Design review: a helical minibinder against a Sphingomonas toxin

The target was a toxin protein from the bacterium Sphingomonas, and the sequence used here may be only one domain of it. The binder was a 64-residue minibinder built from helices. Structures and binding outcomes alike came from computation, so every effect described below is a reasonable guess from a predictive model and not a laboratory result.

Target sequence: MRQLTILPDARDDLRAIEHYSIQEFGVAVADEYMNRIERALDRLLDYPESGPLYPGIRPPVRYLSVGSHHLFYDFDGQRITVARILHQATVPDDWL

Starting binder sequence: MTEEEKEKIREVAKETLKKVKNPEEVDLVIDLLVIMLMKEMGFDESEDDEVEEEVKKGYKELLN

Backbone model:
Amino acid sequence: MRQLTILPDARDDLRAIEHYSIQEFGVAVADEYMNRIERALDRLLDYPESGPLYPGIRPPVRYLSVGSHHLFYDFDGQRITVARILHQATVPDDWL
Amino acid sequence: MTEEEKEKIREVAKETLKKVKNPEEVDLVIDLLVIMLMKEMGFDESEDDEVEEEVKKGYKELLN
């Protein structure tokens, strides 16, 4: 059975997204947006290699688009590790 | 979706998006606004793309 780990930085990213969404649109709208992210994470458990490689990053990292965010992750054959969840306008650090 | 509903969506979009100070946040605000409008106006999930299209039209009008 595949495992999914959300690293501390990605957990902080999720909290920031939720906080912004609640502030701007309230809990009901924010919950739906956060559910979309959760569903994307669930899809990674079934299809861990579905995310394309992000261009220009070494070592290679995969990403999945959900709403206005990129979900950056790696898969080692058994474990999915979510490193960051960044707004799509944000350029990730080049060196992982 | 009726023309009256489309006009309402565009009005709400302009009112909401004119308040966005950071242009990098516009895409997220659009996504959240589409969710809000679907809930408040009772649109079906199949209408998501149409609601998003009208929100973007409202934003384009604001930029002119």
């Amino acid at each position: 059975m595949r495992q999914l780990t959300i690293l501390p930085d990605a957990r902080d990213d999720l909290r920031a997204i939720e906080h912004y969404s609640i502030q701007e649109f309230g809990v009901a709208v924010a919950d739906e947006y956060m559910n979309r992210i959760e569903r994307a994470l669930d899809r990674l458990l079934d299809y861990p290699e579905s995310g394309p490689l992000y261009p220009g990053i070494r070592p290679p990292v995969r990403y999945l688009s959900v709403g206005s965010h990129h979900l950056f992750y790696d898969f080692d054959g058994q474990r999915i590790t979510v490193a960051r969840i960044l707004h799509q306008a944000t350029v990730p650090d080049d060196w992982l | 979706m009726t023309e009256e509903e489309k006009e309402k969506i565009r009005e709400v979009a302009k009112e909401t998006l004119k308040k966005v100070k950071n242009p990098e946040e516009v895409d997220l605000v659009i996504d959240l606004l589409v969710i809000m409008l679907m809930k408040e106006m009772g649109f079906d999930e199949s209408e998501d793309d149409e609601v998003e299209e009208e929100v973007k039209k409202g934003y384009k009008e604001l930029l002119n």

The site on the target combined a greasy helical surface with a more polar edge. Its helices supplied Ile17, Tyr20, Ser21, Phe25, Ala28, Val29, Glu32, Tyr33 and Arg36, while Gly67, Ser68, His69, His87 and Gln88 came from nearby strands and loops. The binder met this site mainly through its second helix. In the starting model, binder Leu28, Val29, Leu32, Leu33, Ile35 and Met36 covered the nonpolar part, with Leu32 touching Tyr20, Ser21, Phe25, Val29 and Tyr33. Along the polar edge, binder Glu25 hydrogen-bonded to Tyr20, Asp27 to Gln88, and Asp31 to Ser68. This starting design was the first reference.

1. The first mutant carried I35L, on the second helix. The sequence containing I35L was predicted to bind the target far more loosely, so the reference kept Ile35. The original isoleucine lay against target Val29, Glu32, Tyr33 and Arg36; the leucine kept only Tyr33 and Arg36. Backbone hydrogen bonds from binder Glu24 to His87 and from Leu28 to Ser68 also disappeared. The two side chains match in size and polarity, so the difference in branching was probably what mattered.

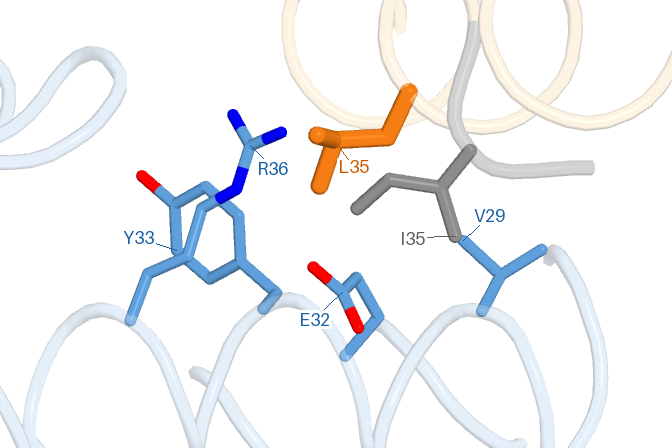
Binder residue 35 in I35L, with the old side chain in gray, the new one in orange, and target Val29, Glu32, Tyr33 and Arg36 in blue. Dashes in these pictures mark polar contacts in a single prediction; the text goes by what most predictions agree on, which may be fewer bonds.

2. The next mutant was L32W, at the centre of the second helix's nonpolar face. By prediction, L32W was likely a severe setback, and Leu32 stayed in the reference. The leucine had touched Tyr20, Ser21, Phe25, Val29 and Tyr33 on the target. With tryptophan, the model no longer placed the binder with any confidence, so no replacement contacts could be read. Tryptophan is nonpolar enough for such a surface but much larger, and its bulk may not have fitted.

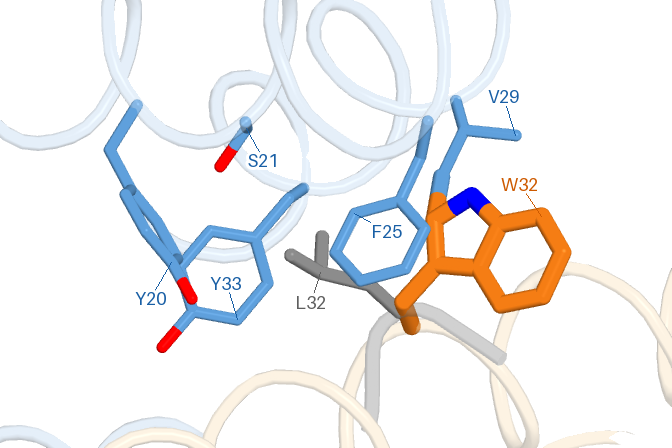
The L32W replacement beside target Tyr20, Ser21, Phe25, Val29 and Tyr33.

3. The mutant I35M returned to position 35, exchanging a branched side chain for a longer, flexible one. The computed verdict on I35M was strongly reduced binding, and the reference was unchanged. Isoleucine's neighbours were Val29, Glu32, Tyr33 and Arg36, but the methionine version gave no trustworthy arrangement of the two proteins. Methionine is also nonpolar, so greasiness alone was apparently not enough here; the compact, branched shape of isoleucine may have been important.

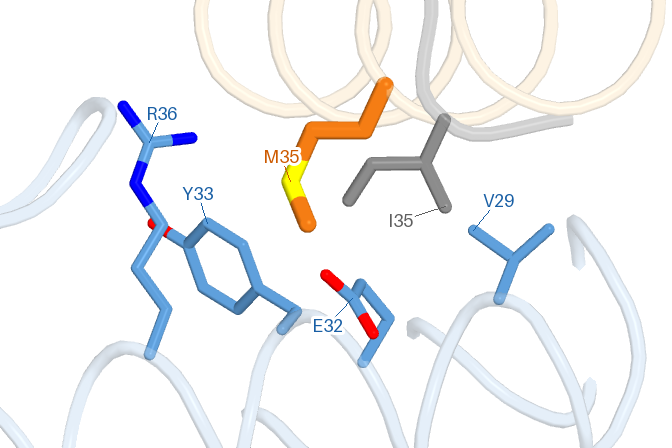
The I35M replacement beside target Val29, Glu32, Tyr33 and Arg36.

4. The mutant L32S put a small, polar side chain at the centre of the nonpolar face. If the reference were edited by L32S, it was expected to bind the target much less strongly, so leucine was retained. The lost residue had covered a largely nonpolar patch made by Tyr20, Phe25, Val29 and Tyr33, with Ser21 beside it. Serine is too short and too polar to replace that coverage, which probably explains why the predicted complex lost its defined placement.

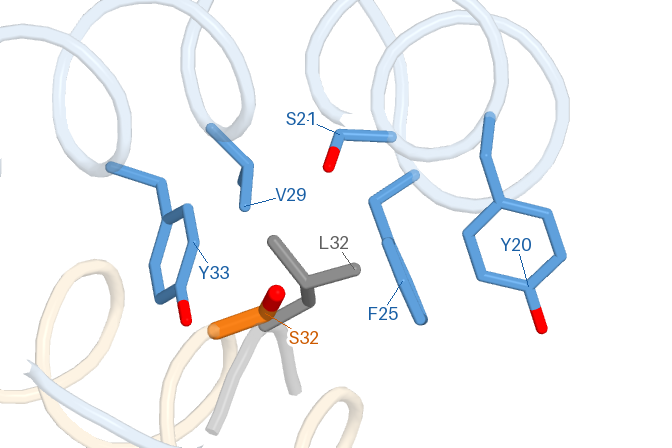
The L32S replacement beside target Tyr20, Ser21, Phe25, Val29 and Tyr33.

5. The mutant D31P changed an acidic residue on the polar side of the second helix. Assuming the binder acquired D31P, the modelled complex would be far less stable, and Asp31 remained in the reference. The aspartate side chain had hydrogen-bonded to target Ser68, reaching both its side chain and its backbone. Proline can offer no such side-chain bond, and it commonly disrupts helices, so either effect could have contributed. The model found no dependable binding position that would separate them.

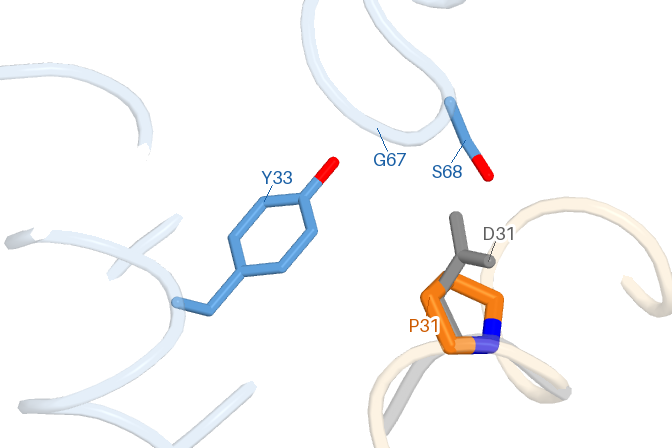
The D31P replacement, laid onto the earlier design's pose, near target Tyr33, Gly67 and Ser68.

6. The mutant I35V kept a branched, nonpolar residue at position 35 but made it smaller. Our model suggested that I35V hindered recognition of the target, a plain loss though not among the largest, and the reference kept isoleucine. Valine still touched Val29, Glu32, Tyr33 and Arg36. Elsewhere, binder Asp31 gained a hydrogen bond to Tyr33 and contact with Ser68, while Glu24, Asp27 and Leu28 lost their bonds to His87, Gln88 and Ser68 respectively. The smaller side chain probably filled the site less well, even with the same neighbours.

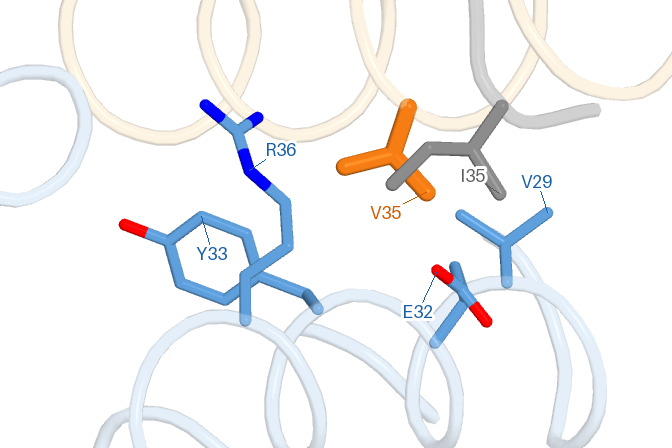
The I35V replacement beside target Val29, Glu32, Tyr33 and Arg36.

7. The mutant K39S removed a long, positively charged side chain further along the second helix. The sequence containing K39S was predicted to bind the target with essentially unchanged tightness, so it was not adopted. Lys39 had made only marginal contact with target Ala28 and Glu32, and Ser39 made no lasting contact at all. The likely reason for the flat result is that the lysine had contributed little, despite its charge being opposite to that of Glu32.

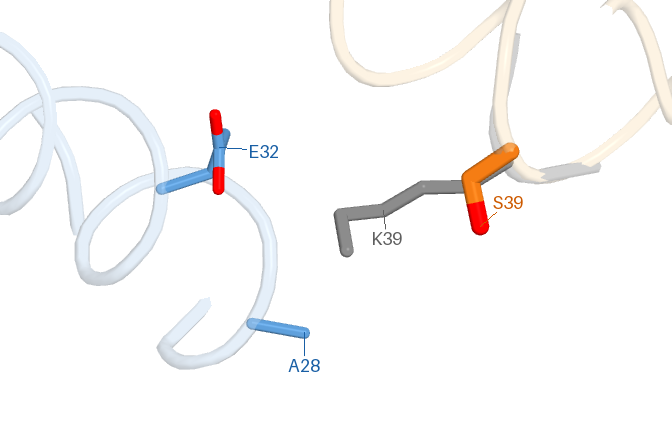
The K39S replacement near target Ala28 and Glu32.

8. The mutant L32I swapped leucine for its isomer at the centre of the interface. L32I was likely a large setback by the model's estimate, and Leu32 was kept. The original side chain had rested among Tyr20, Ser21, Phe25, Val29 and Tyr33; with isoleucine, the prediction offered no reliable docked arrangement. Size and polarity were preserved, so the position appeared sensitive to where the side chain branches.

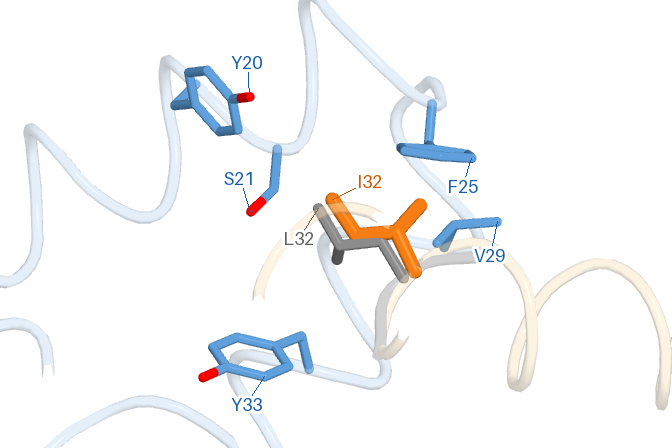
The L32I replacement, laid onto the earlier design's pose, near target Tyr20, Ser21, Phe25, Val29 and Tyr33.

9. The mutant D31E lengthened the acid at position 31 while keeping its charge. The predicted verdict on D31E was unchanged binding, so aspartate stayed in the reference. Glutamate retained both hydrogen bonds to Ser68 and added contacts with Tyr33 and Gly67, plus a salt bridge to target Arg36. Binder Leu28 also came to touch Ser68. Preserving the acid's bonds to Ser68 may account for the tolerance, but the contacts do not explain why the additions brought no predicted gain.

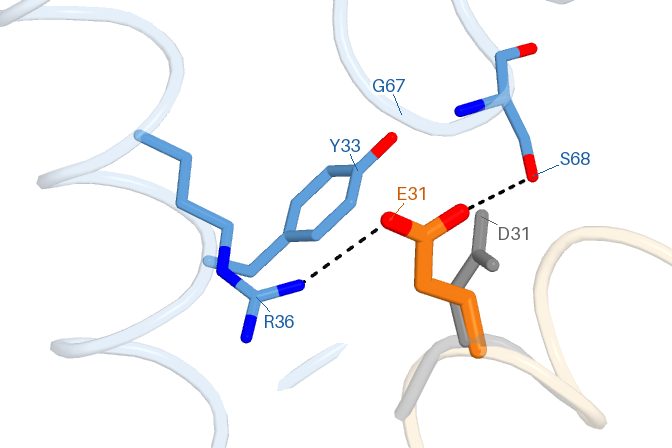
The D31E replacement beside target Tyr33, Arg36, Gly67 and Ser68.

10. The mutant L32N placed a polar amide at position 32. If this binder were edited by L32N, it was predicted to bind the target much less strongly, and the reference again kept leucine. Leucine had covered Tyr20, Ser21, Phe25, Val29 and Tyr33, whereas asparagine left the model without a convincing placement. Asparagine is close to leucine in size, so its polarity was the probable problem against this mostly nonpolar patch.

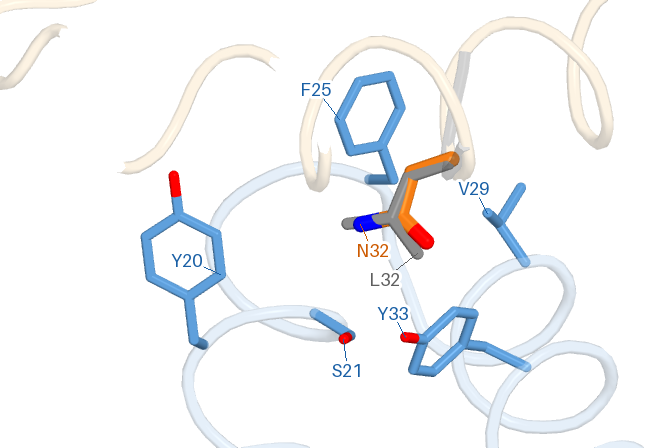
The L32N replacement, laid onto the earlier design's pose, near target Tyr20, Ser21, Phe25, Val29 and Tyr33.

11. The mutant E24H altered the start of the second helix, replacing an acid with an aromatic ring that can carry positive charge. Assuming the binder acquired E24H, the complex was expected to be about as stable as before, and Glu24 remained. Residue 24 used its backbone, not its side chain, to hydrogen-bond to target His87, and the histidine version kept that bond. This probably made the side chain easy to exchange. Backbone bonds from binder Asp27 and Leu28 to Ser68 were lost without a clear predicted penalty.

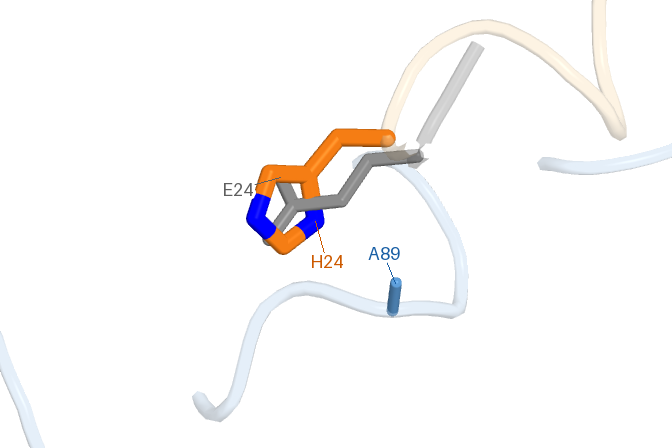
The E24H replacement near target Ala89.

12. The mutant D31Y replaced the acid at position 31 with a large aromatic residue. Our model suggested that D31Y hindered recognition of the target, a plain loss, so the reference kept aspartate. The tyrosine touched Tyr33, Arg36 and Gly67 and hydrogen-bonded to Arg36, while binder Lys39 came to rest against Glu32. The aspartate's two hydrogen bonds to Ser68 were gone, however. Losing the acidic group probably cost more than the added aromatic surface returned.

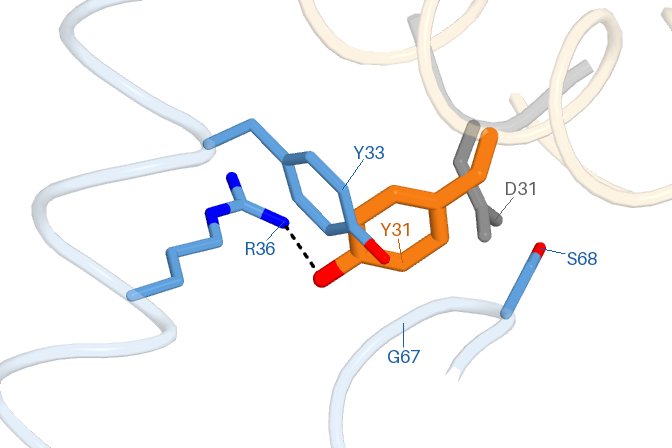
The D31Y replacement beside target Tyr33, Arg36, Gly67 and Ser68.

13. The mutant L28F exchanged one nonpolar residue for a larger, aromatic one near the start of the second helix. The sequence containing L28F was predicted to bind the target more tightly, a plain gain, and Phe28 was carried forward in the new reference. Leu28 had touched Tyr20, Tyr33 and His69; Phe28 kept all three and added Ile17. The backbone bond to Ser68 remained, and binder Asp27 gained a hydrogen bond to His87. The larger nonpolar surface was probably an advantage among these mostly aromatic neighbours.

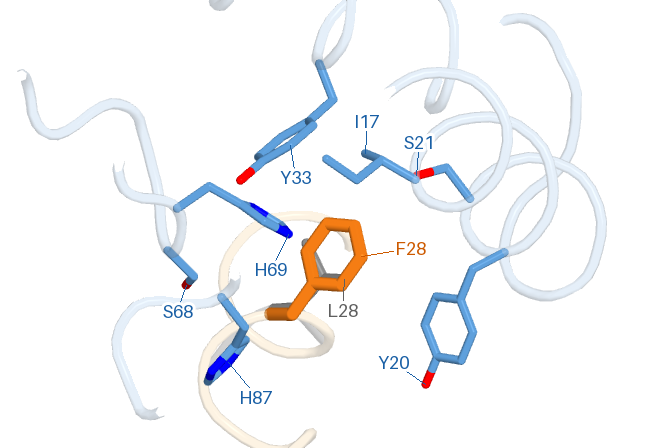
The L28F replacement beside target Ile17, Tyr20, Ser21, Tyr33, Ser68, His69 and His87.

14. The mutant L32I was then tried again, this time with Phe28 present. L32I was likely a large setback in this background too, according to the prediction, and the reference kept Leu32 together with Phe28. The leucine's contacts with Tyr20, Ser21, Phe25, Val29 and Tyr33 again gave way to a model without a dependable binding position. The improved neighbour at position 28 did not rescue the change, which supports the inference that side-chain shape matters at position 32.

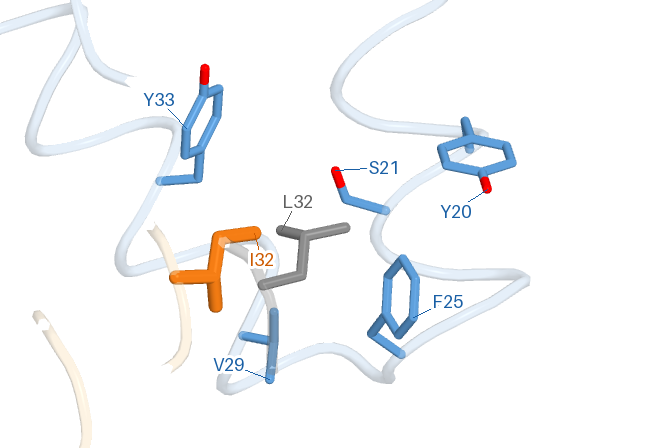
The L32I replacement in the Phe28 background, near target Tyr20, Ser21, Phe25, Val29 and Tyr33.

15. The mutant D48E moved to the third helix and lengthened an acid without changing its charge. The computed verdict on D48E was improved binding, again a plain gain, and Glu48 joined Phe28 in the reference. Asp48 had come only marginally near target Arg36, whereas Glu48 formed a salt bridge with it. The extra length probably let the negative charge engage the arginine. The hydrogen bond from binder Asp27 to His87 was lost, yet the overall prediction still favored the replacement.

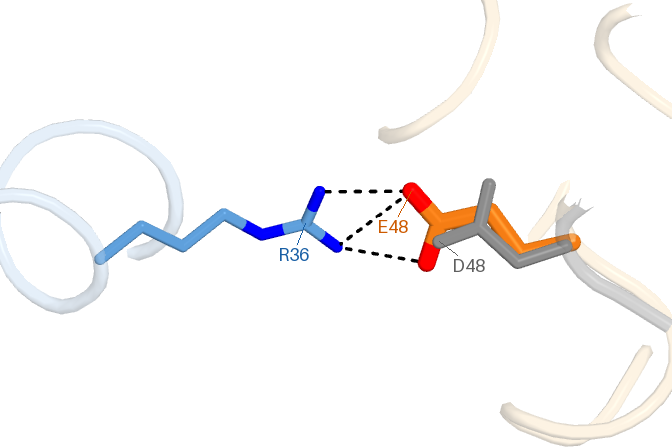
The D48E replacement beside target Arg36.

16. The mutant E25Y replaced an acid on the second helix with a large aromatic residue. If the reference were edited by E25Y, it was predicted to bind the target less strongly, by a plain margin, so Glu25 was retained. Glutamate had both touched Tyr20 and hydrogen-bonded to it; tyrosine kept the contact but not the bond. Binder Phe28 also lost its contact with Ile17. Added aromatic surface apparently did not compensate for the missing polar interaction.

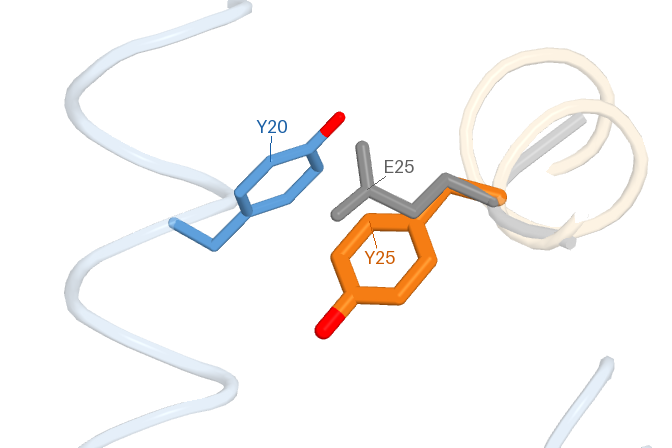
The E25Y replacement beside target Tyr20.

The best design overall was therefore the L28F/D48E binder, predicted to bind far better than the starting design.

Final binder sequence: MTEEEKEKIREVAKETLKKVKNPEEVDFVIDLLVIMLMKEMGFDESEEDEVEEEVKKGYKELLN

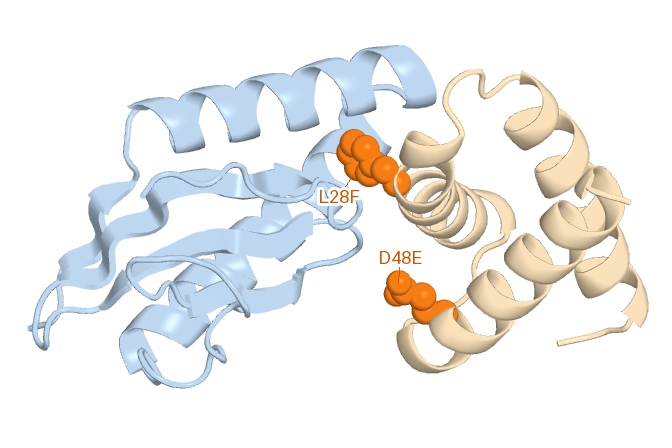
The whole final complex, with the target in pale blue, the binder in pale orange, and the replaced side chains Phe28 and Glu48 as orange spheres.

For this target, the predictions favor a binder helix with a closely fitted nonpolar face and acids at its polar edge. Position 32 should remain leucine: tryptophan, serine, asparagine and isoleucine were all strongly disfavored, so it is a poor place for bulk, polarity or even a shifted branch. Position 35 favors isoleucine; valine was the mildest loss, while leucine and methionine fared much worse. Position 28 favors phenylalanine over leucine, with Ile17, Tyr20, Tyr33 and His69 as its neighbours, though no other aromatic was tested there.

At the polar edge, position 31 wants an acid that can bond to Ser68. Aspartate and glutamate were predicted to be equivalent, tyrosine was worse and proline much worse. Glutamate is favored over tyrosine at position 25, where it bonds to Tyr20, and over aspartate at position 48, where it can reach Arg36. Position 24 tolerated histidine and position 39 tolerated serine, so these sites appear more open to change, although each was tested only once. The broader caution is that added contacts did not reliably bring a predicted gain: new side chains seemed to help when they extended the interface without giving up the fitted core or the acid bonds already in place.